Mutations in a nanobody against a Mangrovimonas sorting domain-containing protein

The target was the secretion system C-terminal sorting domain-containing protein from unclassified Mangrovimonas, possibly a single domain of it.

Target sequence: MENNQIDLAKITYSKFSKELKVKASQGTNLKNVSVYNVLGQRILNKTRLNSNETSLIFSRVENQSYVVVIESSEGVFSKIIALNNL

Starting nanobody, numbered sequentially along the chain: QVQLVESGGGLVQPGRSLRLSCAASGYSISRTVMAWYRQAPGKQRELVASISSDGSTVYADSVKGRFTISRDNGKNTVYLQMNSLKPEDTAVYYCNVFGEDYWGQGTQVTVSS

Predicted complex (target, then binder):
């Protein structure tokens, strides 16, 4: 019962394919995915989505944290992710 | 309607501490990254600290080790504990849902002898 707040989407990064993958549960439509650096600047944006999953090409990852902001049919949520290009 | 209300600012001497609060209404912060920003006169707004729903944090280099961001999702509130304050910390401090355009009036922090 302490975990009644469920992650609405899983965020993963593959340094081999240079893809940031966002996958929500079945029945949740992604609408917009944005990636921000720690300075608050939006560095990636993919709009007009209509699927429970998407991928964004993110080729210039630095060893730092980023914020992913997701607009979905279930509302807006966001996560800090730590990425590594080594 | 989404409202963010910052409080806890004030005039303090260098080396002292302040704790800022940010109460959100009309929006649940439980699933989002919350952030504190600051803006000094004549400067651009800069990110100070951010906190994810899982408690992960990121700090600007200028405040690391002195400031601590925290959240209480039950009170829909975010905090910024500011220790060892310096004159260069003088600014209006704003909280924000990261990536959204919801801004309050901010709270003034002035560090001066």
């Amino acid at each position: 019962m302490e975990n009644n707040q469920i992650d609405l989407a899983k965020i993963t990064y593959s340094k081999f394919s240079k893809e940031l993958k966002v996958k929500a549960s079945q029945g949740t439509n992604l609408k917009n995915v944005s990636v921000y650096n720690v300075l608050g600047q939006r560095i990636l944006n993919k709009t007009r989505l209509n699927s429970n999953e998407t991928s964004l090409i993110f080729s210039r990852v630095e060893n730092q944290s980023y914020v992913v902001v997701i607009e979905s049919s279930e509302g807006v949520f966001s996560k800090i992710i730590a990425l590594n290009n080594l | 309607q989404v409202q963010l209300v910052e409080s806890g600012g004030g005039l303090v001497q260098p080396g002292r501490s302040l704790r800022l609060s940010c109460a959100a209404s009309g929006y649940s912060i439980s699933r989002t990254v919350m952030a504190w920003y600051r803006q000094a006169p004549g400067k651009q707004r800069e990110l100070v600290a951010s906190i994810s729903s899982d408690g992960s944090t990121v700090y600007a280099d200028s405040v690391k080790g002195r400031f601590t961001i925290s959240r209480d999702n039950g009170k829909n509130t975010v905090y910024l504990q500011m220790n060892s304050l310096k004159p260069e910390d003088t600014a209006v401090y704003y909280c924000n849902v990261f990536g959204e355009d919801y801004w309050g009036q901010g709270t003034q922090v002035t560090v001066s002898s």

All structures and binding outcomes here were predicted by computer, not measured.

Assuming the binder acquired R31Q and S56W, the complex was predicted to be far less stable. In the parent, the starting design, CDR1 Arg31 lay against target Leu8 and Phe77 and shared a backbone hydrogen bond with Ser78, while CDR2 Ser56 grazed target Ile80. The mutant could not be placed reliably, and neither mutation could be singled out. Both were dropped.

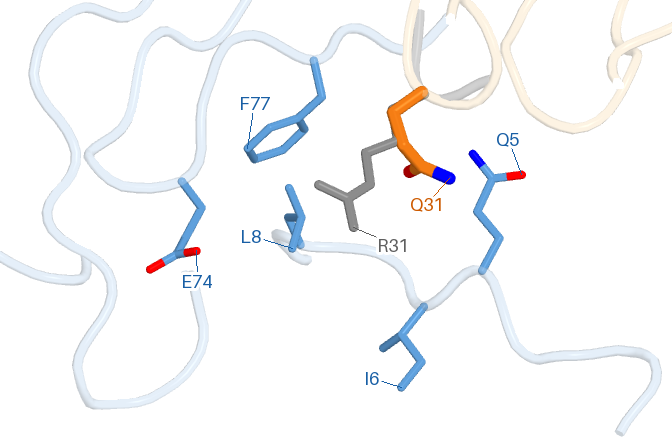
R31Q laid onto the parent's pose near target Leu8, Glu74 and Phe77, with the old side chain gray, the new one orange and target residues blue. The close-ups each come from a single predicted structure, whose polar contacts are dashed; the text counts only contacts that most of the models share.

With S30H and T32S introduced in CDR1, predicted affinity fell. His30 brushed target Asn4 and Ile6 instead of Gln5. Ser32 kept threonine's faint contacts with target Val76 and Ser78 but lost Phe77. The missing methyl group may have mattered, though the two effects were inseparable. The parent stayed.

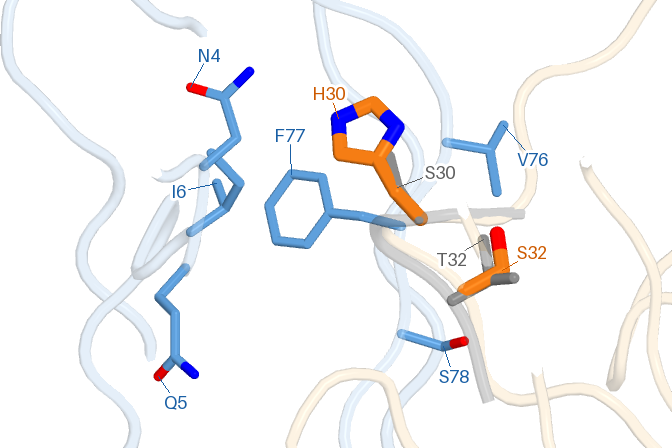
S30H and T32S near target Asn4, Gln5, Ile6, Val76 and Phe77.

With S52T in CDR2, modeled association seemed to deteriorate sharply. Ser52 had rested against target Ile80 and hydrogen-bonded to its backbone. The mutant had no dependable binding mode and was discarded. Threonine retains the hydroxyl, so its extra methyl perhaps crowded the site.

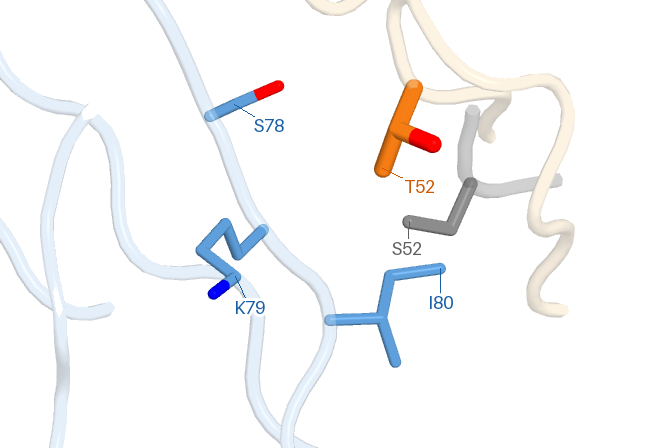
S52T beside target Ser78, Lys79 and Ile80.

For V58I in CDR2, the predicted verdict was strongly favorable. Ile58 kept valine's contacts with target Val38 and Ile80 and also reached Ser65. Binder Ser56 settled against Ile80, while framework Leu47 left Val38. The extra carbon probably filled this largely hydrophobic patch better. The mutant became the parent.

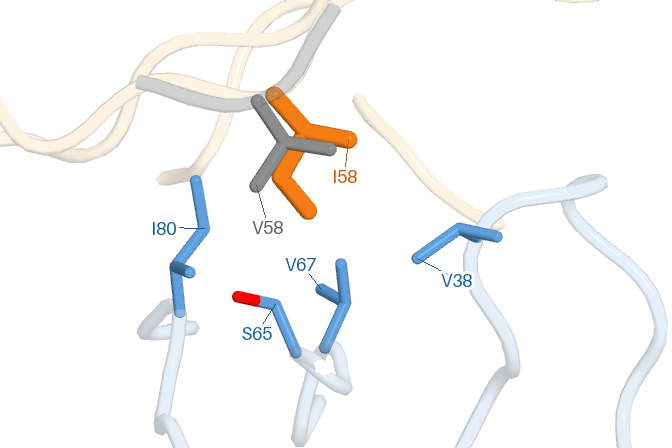
V58I among target Val38, Ser65, Val67 and Ile80.

Predicted affinity after G99A in CDR3 stood about level with the parent's. Glycine had only skimmed target Tyr36, whereas alanine nestled against Tyr36 and Val69. The contacts did not explain the absence of a gain, and Gly99 was retained.

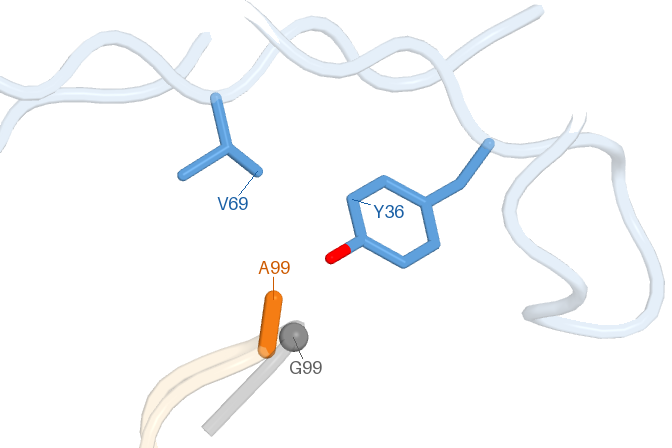
G99A next to target Tyr36 and Val69.

Modeling suggested that, upon T32V, the binder gained affinity. Threonine's light touches on target Val76, Phe77 and Ser78 gave way to firm contact with Val76 and Phe77. Swapping a hydroxyl for a methyl preserved the shape and likely suited these nonpolar neighbors. Val32 joined Ile58 in the parent.

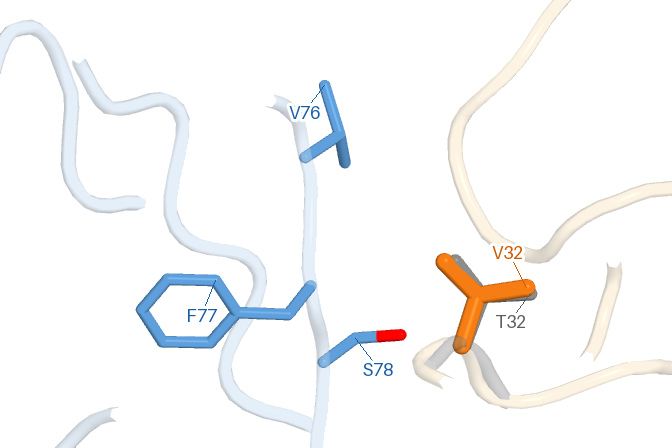
T32V facing target Val76, Phe77 and Ser78.

Given S52R, the complex was expected to be much less stable. Ser52 had sat against target Ile80, but the mutant yielded no credible arrangement. Arginine was plausibly too long, and its positive charge ill suited to nearby target Lys79. It was not kept.

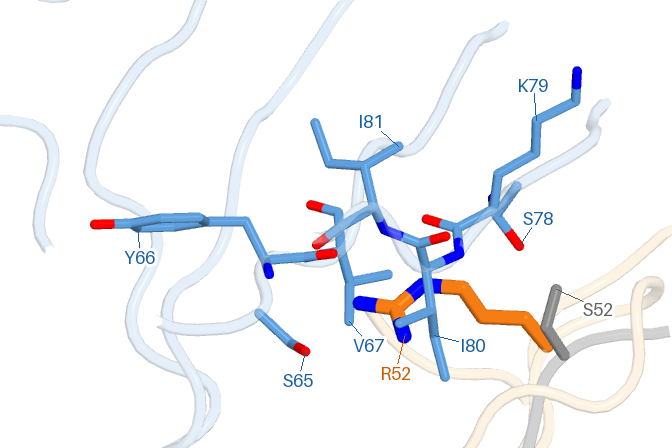
S52R laid onto the parent's pose near target Val67, Lys79 and Ile80.

With S53N introduced in CDR2, computed affinity held roughly steady. Serine had made no persistent target contact, and asparagine merely brushed target Asp7, suggesting a peripheral position. Binder Val32 lost its hold on Phe77 without an evident net cost. The parent was unchanged.

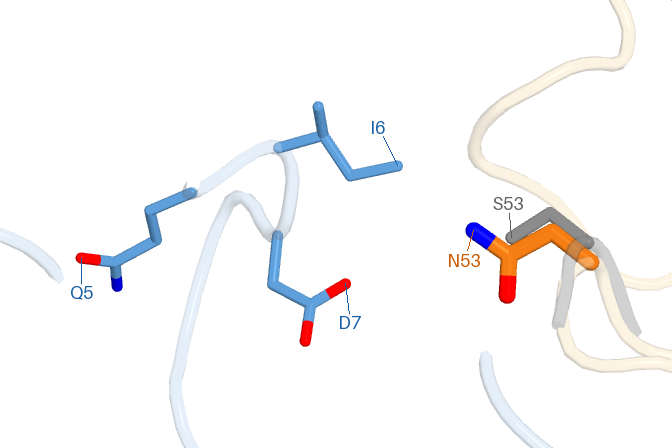
S53N near target Gln5, Ile6 and Asp7.

With V32S, predicted association seemed to weaken greatly. Valine's close fit against target Val76 and Phe77 shrank to glancing contacts with Val76 and Ser78. Together with the threonine result, this implied that the position favored nonpolar bulk over a hydroxyl. Val32 remained.

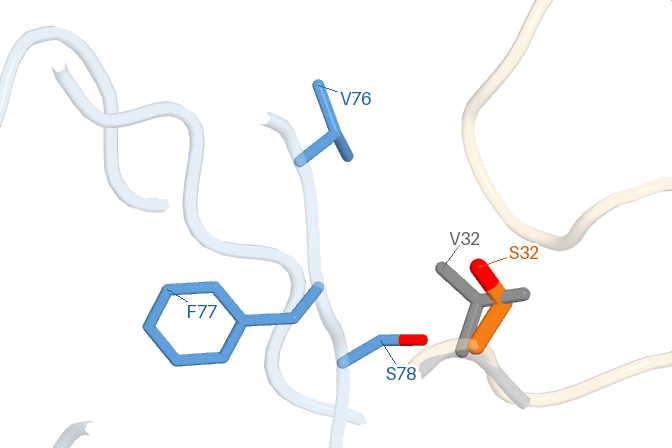
V32S beside target Val76, Phe77 and Ser78.

For S50Y in CDR2, the computed verdict was strongly unfavorable. Serine had just reached target Ile80, while tyrosine pressed against Val38, Val67 and Ile80 and hydrogen-bonded to the Val38 backbone. However, binder Leu47 lost target Leu39, and binder Ser56 lost Ile80. The ring may have made its contacts by displacing its neighbors. Ser50 was retained.

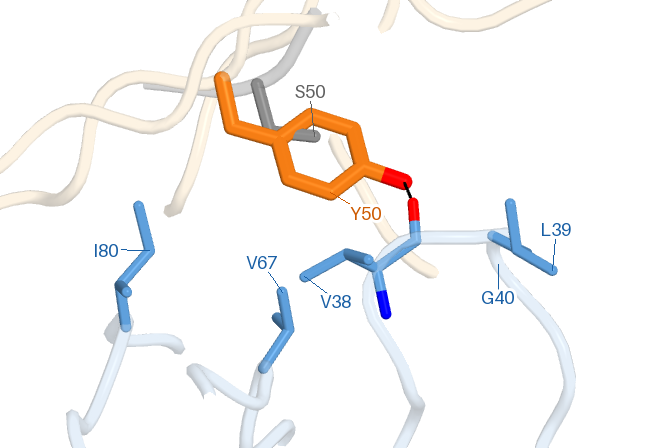
S50Y among target Val38, Leu39, Val67 and Ile80.

Predicted affinity after S52D and E100L stood above the parent's. Like serine, Asp52 lay against target Ile80, but it also hydrogen-bonded to that residue's backbone and formed a salt bridge with Lys79, as binder Asp54 now did too. In CDR3, Leu100 leaned on target Val76, which glutamate had only grazed. Binder Val32 lost Phe77. Charge pairing and hydrophobic contact could each have helped, and both mutations entered the parent.

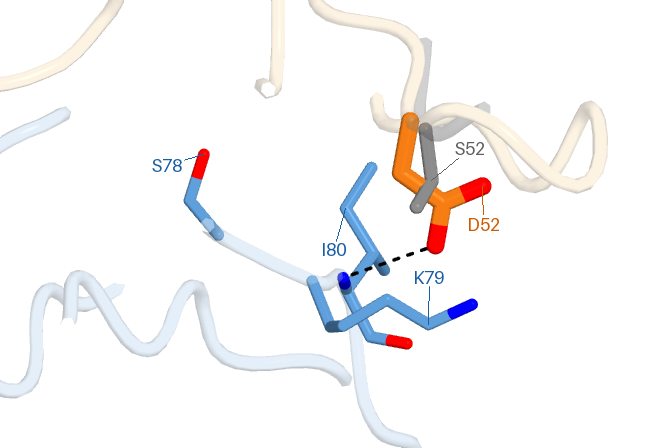
S52D beside target Ser78, Lys79 and Ile80.

Modeling suggested that, upon D52Y, the binder lost much of its affinity. Asp52 had engaged both target Lys79 and Ile80, whereas the mutant had no trustworthy placement. Tyrosine removed the charge and probably exceeded the available room. Asp52 stayed.

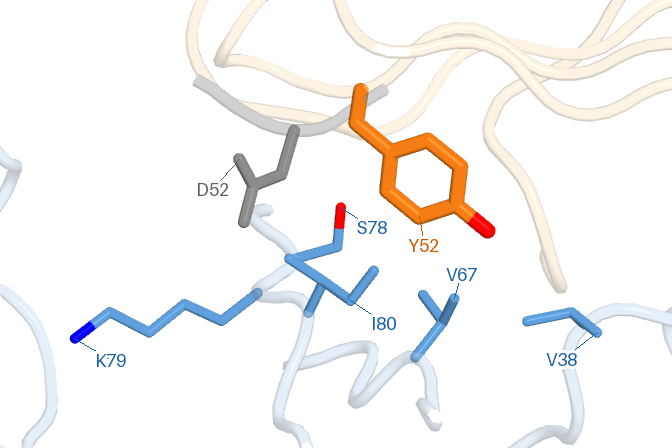
D52Y near target Val67, Ser78, Lys79 and Ile80.

If the binder took on S56M, the complex was expected to be about as stable as before. Methionine rested on target Ile80 as serine had, and binder Ser53 gained a hydrogen bond to Lys79. The longer side chain found no new partner, which might explain the tie. The mutation was not adopted.

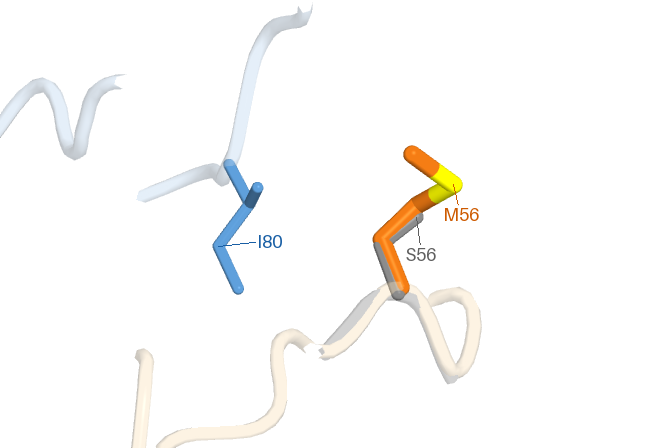
S56M against target Ile80.

With R31S introduced, modeled affinity declined. The parent's Arg31 lay along target Leu8 and Phe77 and hydrogen-bonded to the Glu74 backbone. Serine lost all of these, bonding to the Val76 backbone instead, although the main-chain bond with Ser78 survived. It was presumably too short to substitute, and Arg31 was kept.

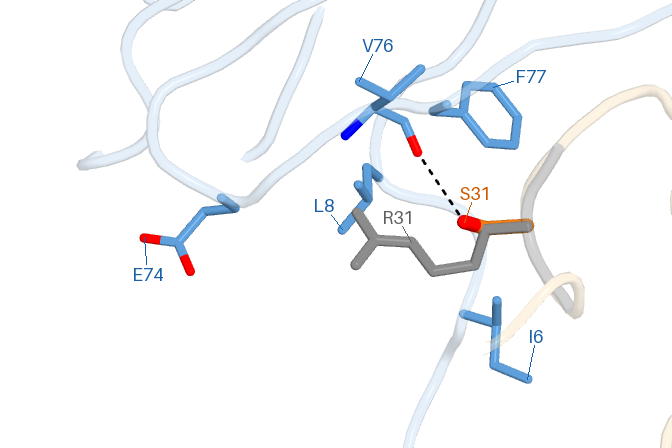
R31S near target Leu8, Glu74, Val76 and Phe77.

With D52H, computed association seemed to worsen markedly. Histidine still contacted target Ile80, but its hydrogen bond went to the Ser78 backbone instead, and both salt bridges to Lys79 disappeared. Binder Leu100 also left Val76, though Val32 regained Phe77. A larger side chain without negative charge again appeared to fit poorly. The parent stood.

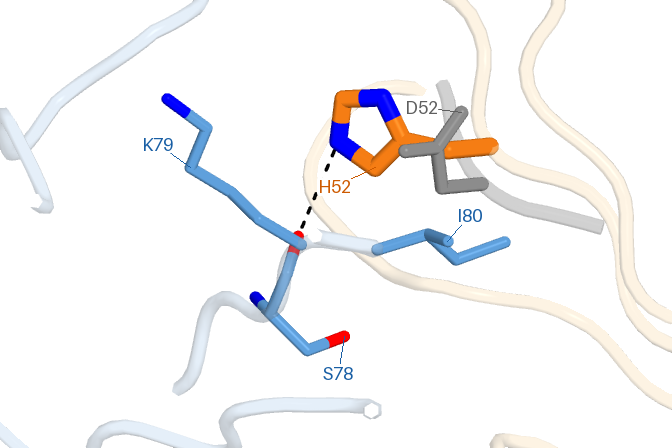
D52H beside target Ser78, Lys79 and Ile80.

For R31L, the predicted verdict was unfavorable. Leucine kept target Leu8 and the main-chain bond with Ser78 and added Ile6, but gave up Phe77 and the Glu74 backbone bond. As with serine, arginine's combination of reach and a polar tip seemed hard to replace. Arg31 remained.

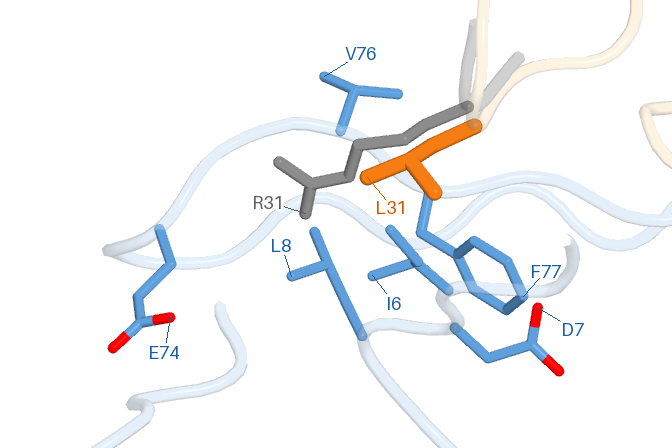
R31L among target Ile6, Leu8, Glu74 and Phe77.

Computed affinity after L100M stood below the parent's. Leucine had sat against target Val76, while methionine made no lasting target contact. Its flexible, unbranched chain may have settled less readily there. Leu100 was retained.

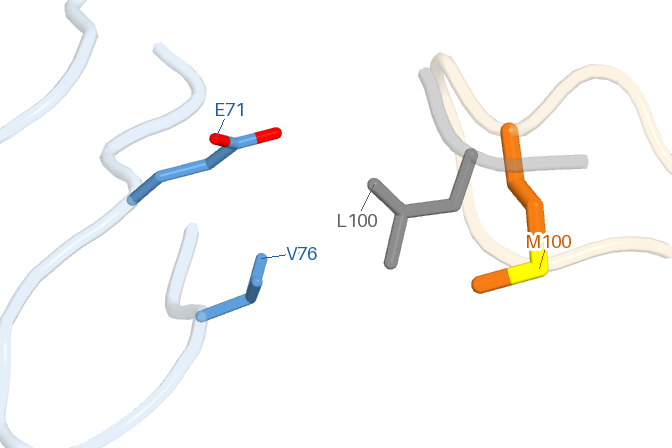
L100M near target Glu71 and Val76.

The best design overall carried T32V, S52D, V58I and E100L. It had a confidently modeled interface and was predicted to bind far better than the starting nanobody.

Final sequence: QVQLVESGGGLVQPGRSLRLSCAASGYSISRVVMAWYRQAPGKQRELVASIDSDGSTIYADSVKGRFTISRDNGKNTVYLQMNSLKPEDTAVYYCNVFGLDYWGQGTQVTVSS

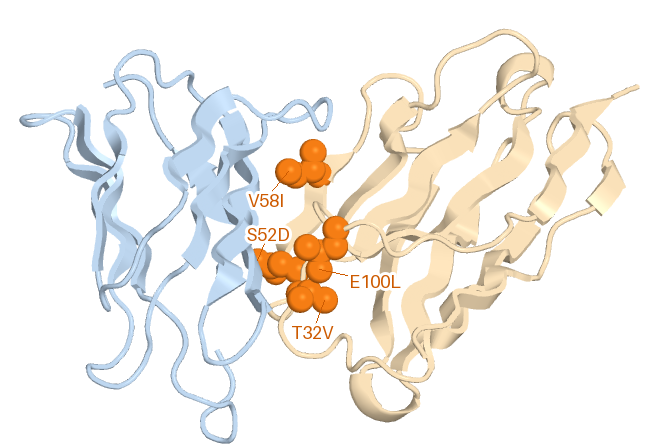
The final complex, with the target pale blue, the binder pale orange and side chains that differ from the start as orange spheres.

The predictions favored a binder that followed the target strand from Val76 to Ile80, with binder Arg31 and Val33 hydrogen-bonding through their backbones to Ser78. Branched hydrophobic side chains suited the surrounding surface: Val32 and Leu100 at target Val76, and Ile58 at Val38, Ser65 and Ile80, the largest single gain. Binder Val33 at target Val67, Leu47 at Leu39, and Phe98 at Tyr36, Gly40, Val67 and Val69 also carried the interface but were never varied.

Binder position 31 favored a long side chain with a polar tip, spanning target Leu8, Phe77 and the Glu74 backbone. Position 52 favored a small polar residue, with aspartate joining binder Asp54 at target Lys79, although its benefit over serine was never separated from E100L. The predictions argued against threonine or bulky residues at binder position 52, tyrosine at 50, serine at 32, serine or leucine at 31, and methionine at 100. Asn53, Met56 and Ala99 were tolerated in the binder but offered no predicted advantage.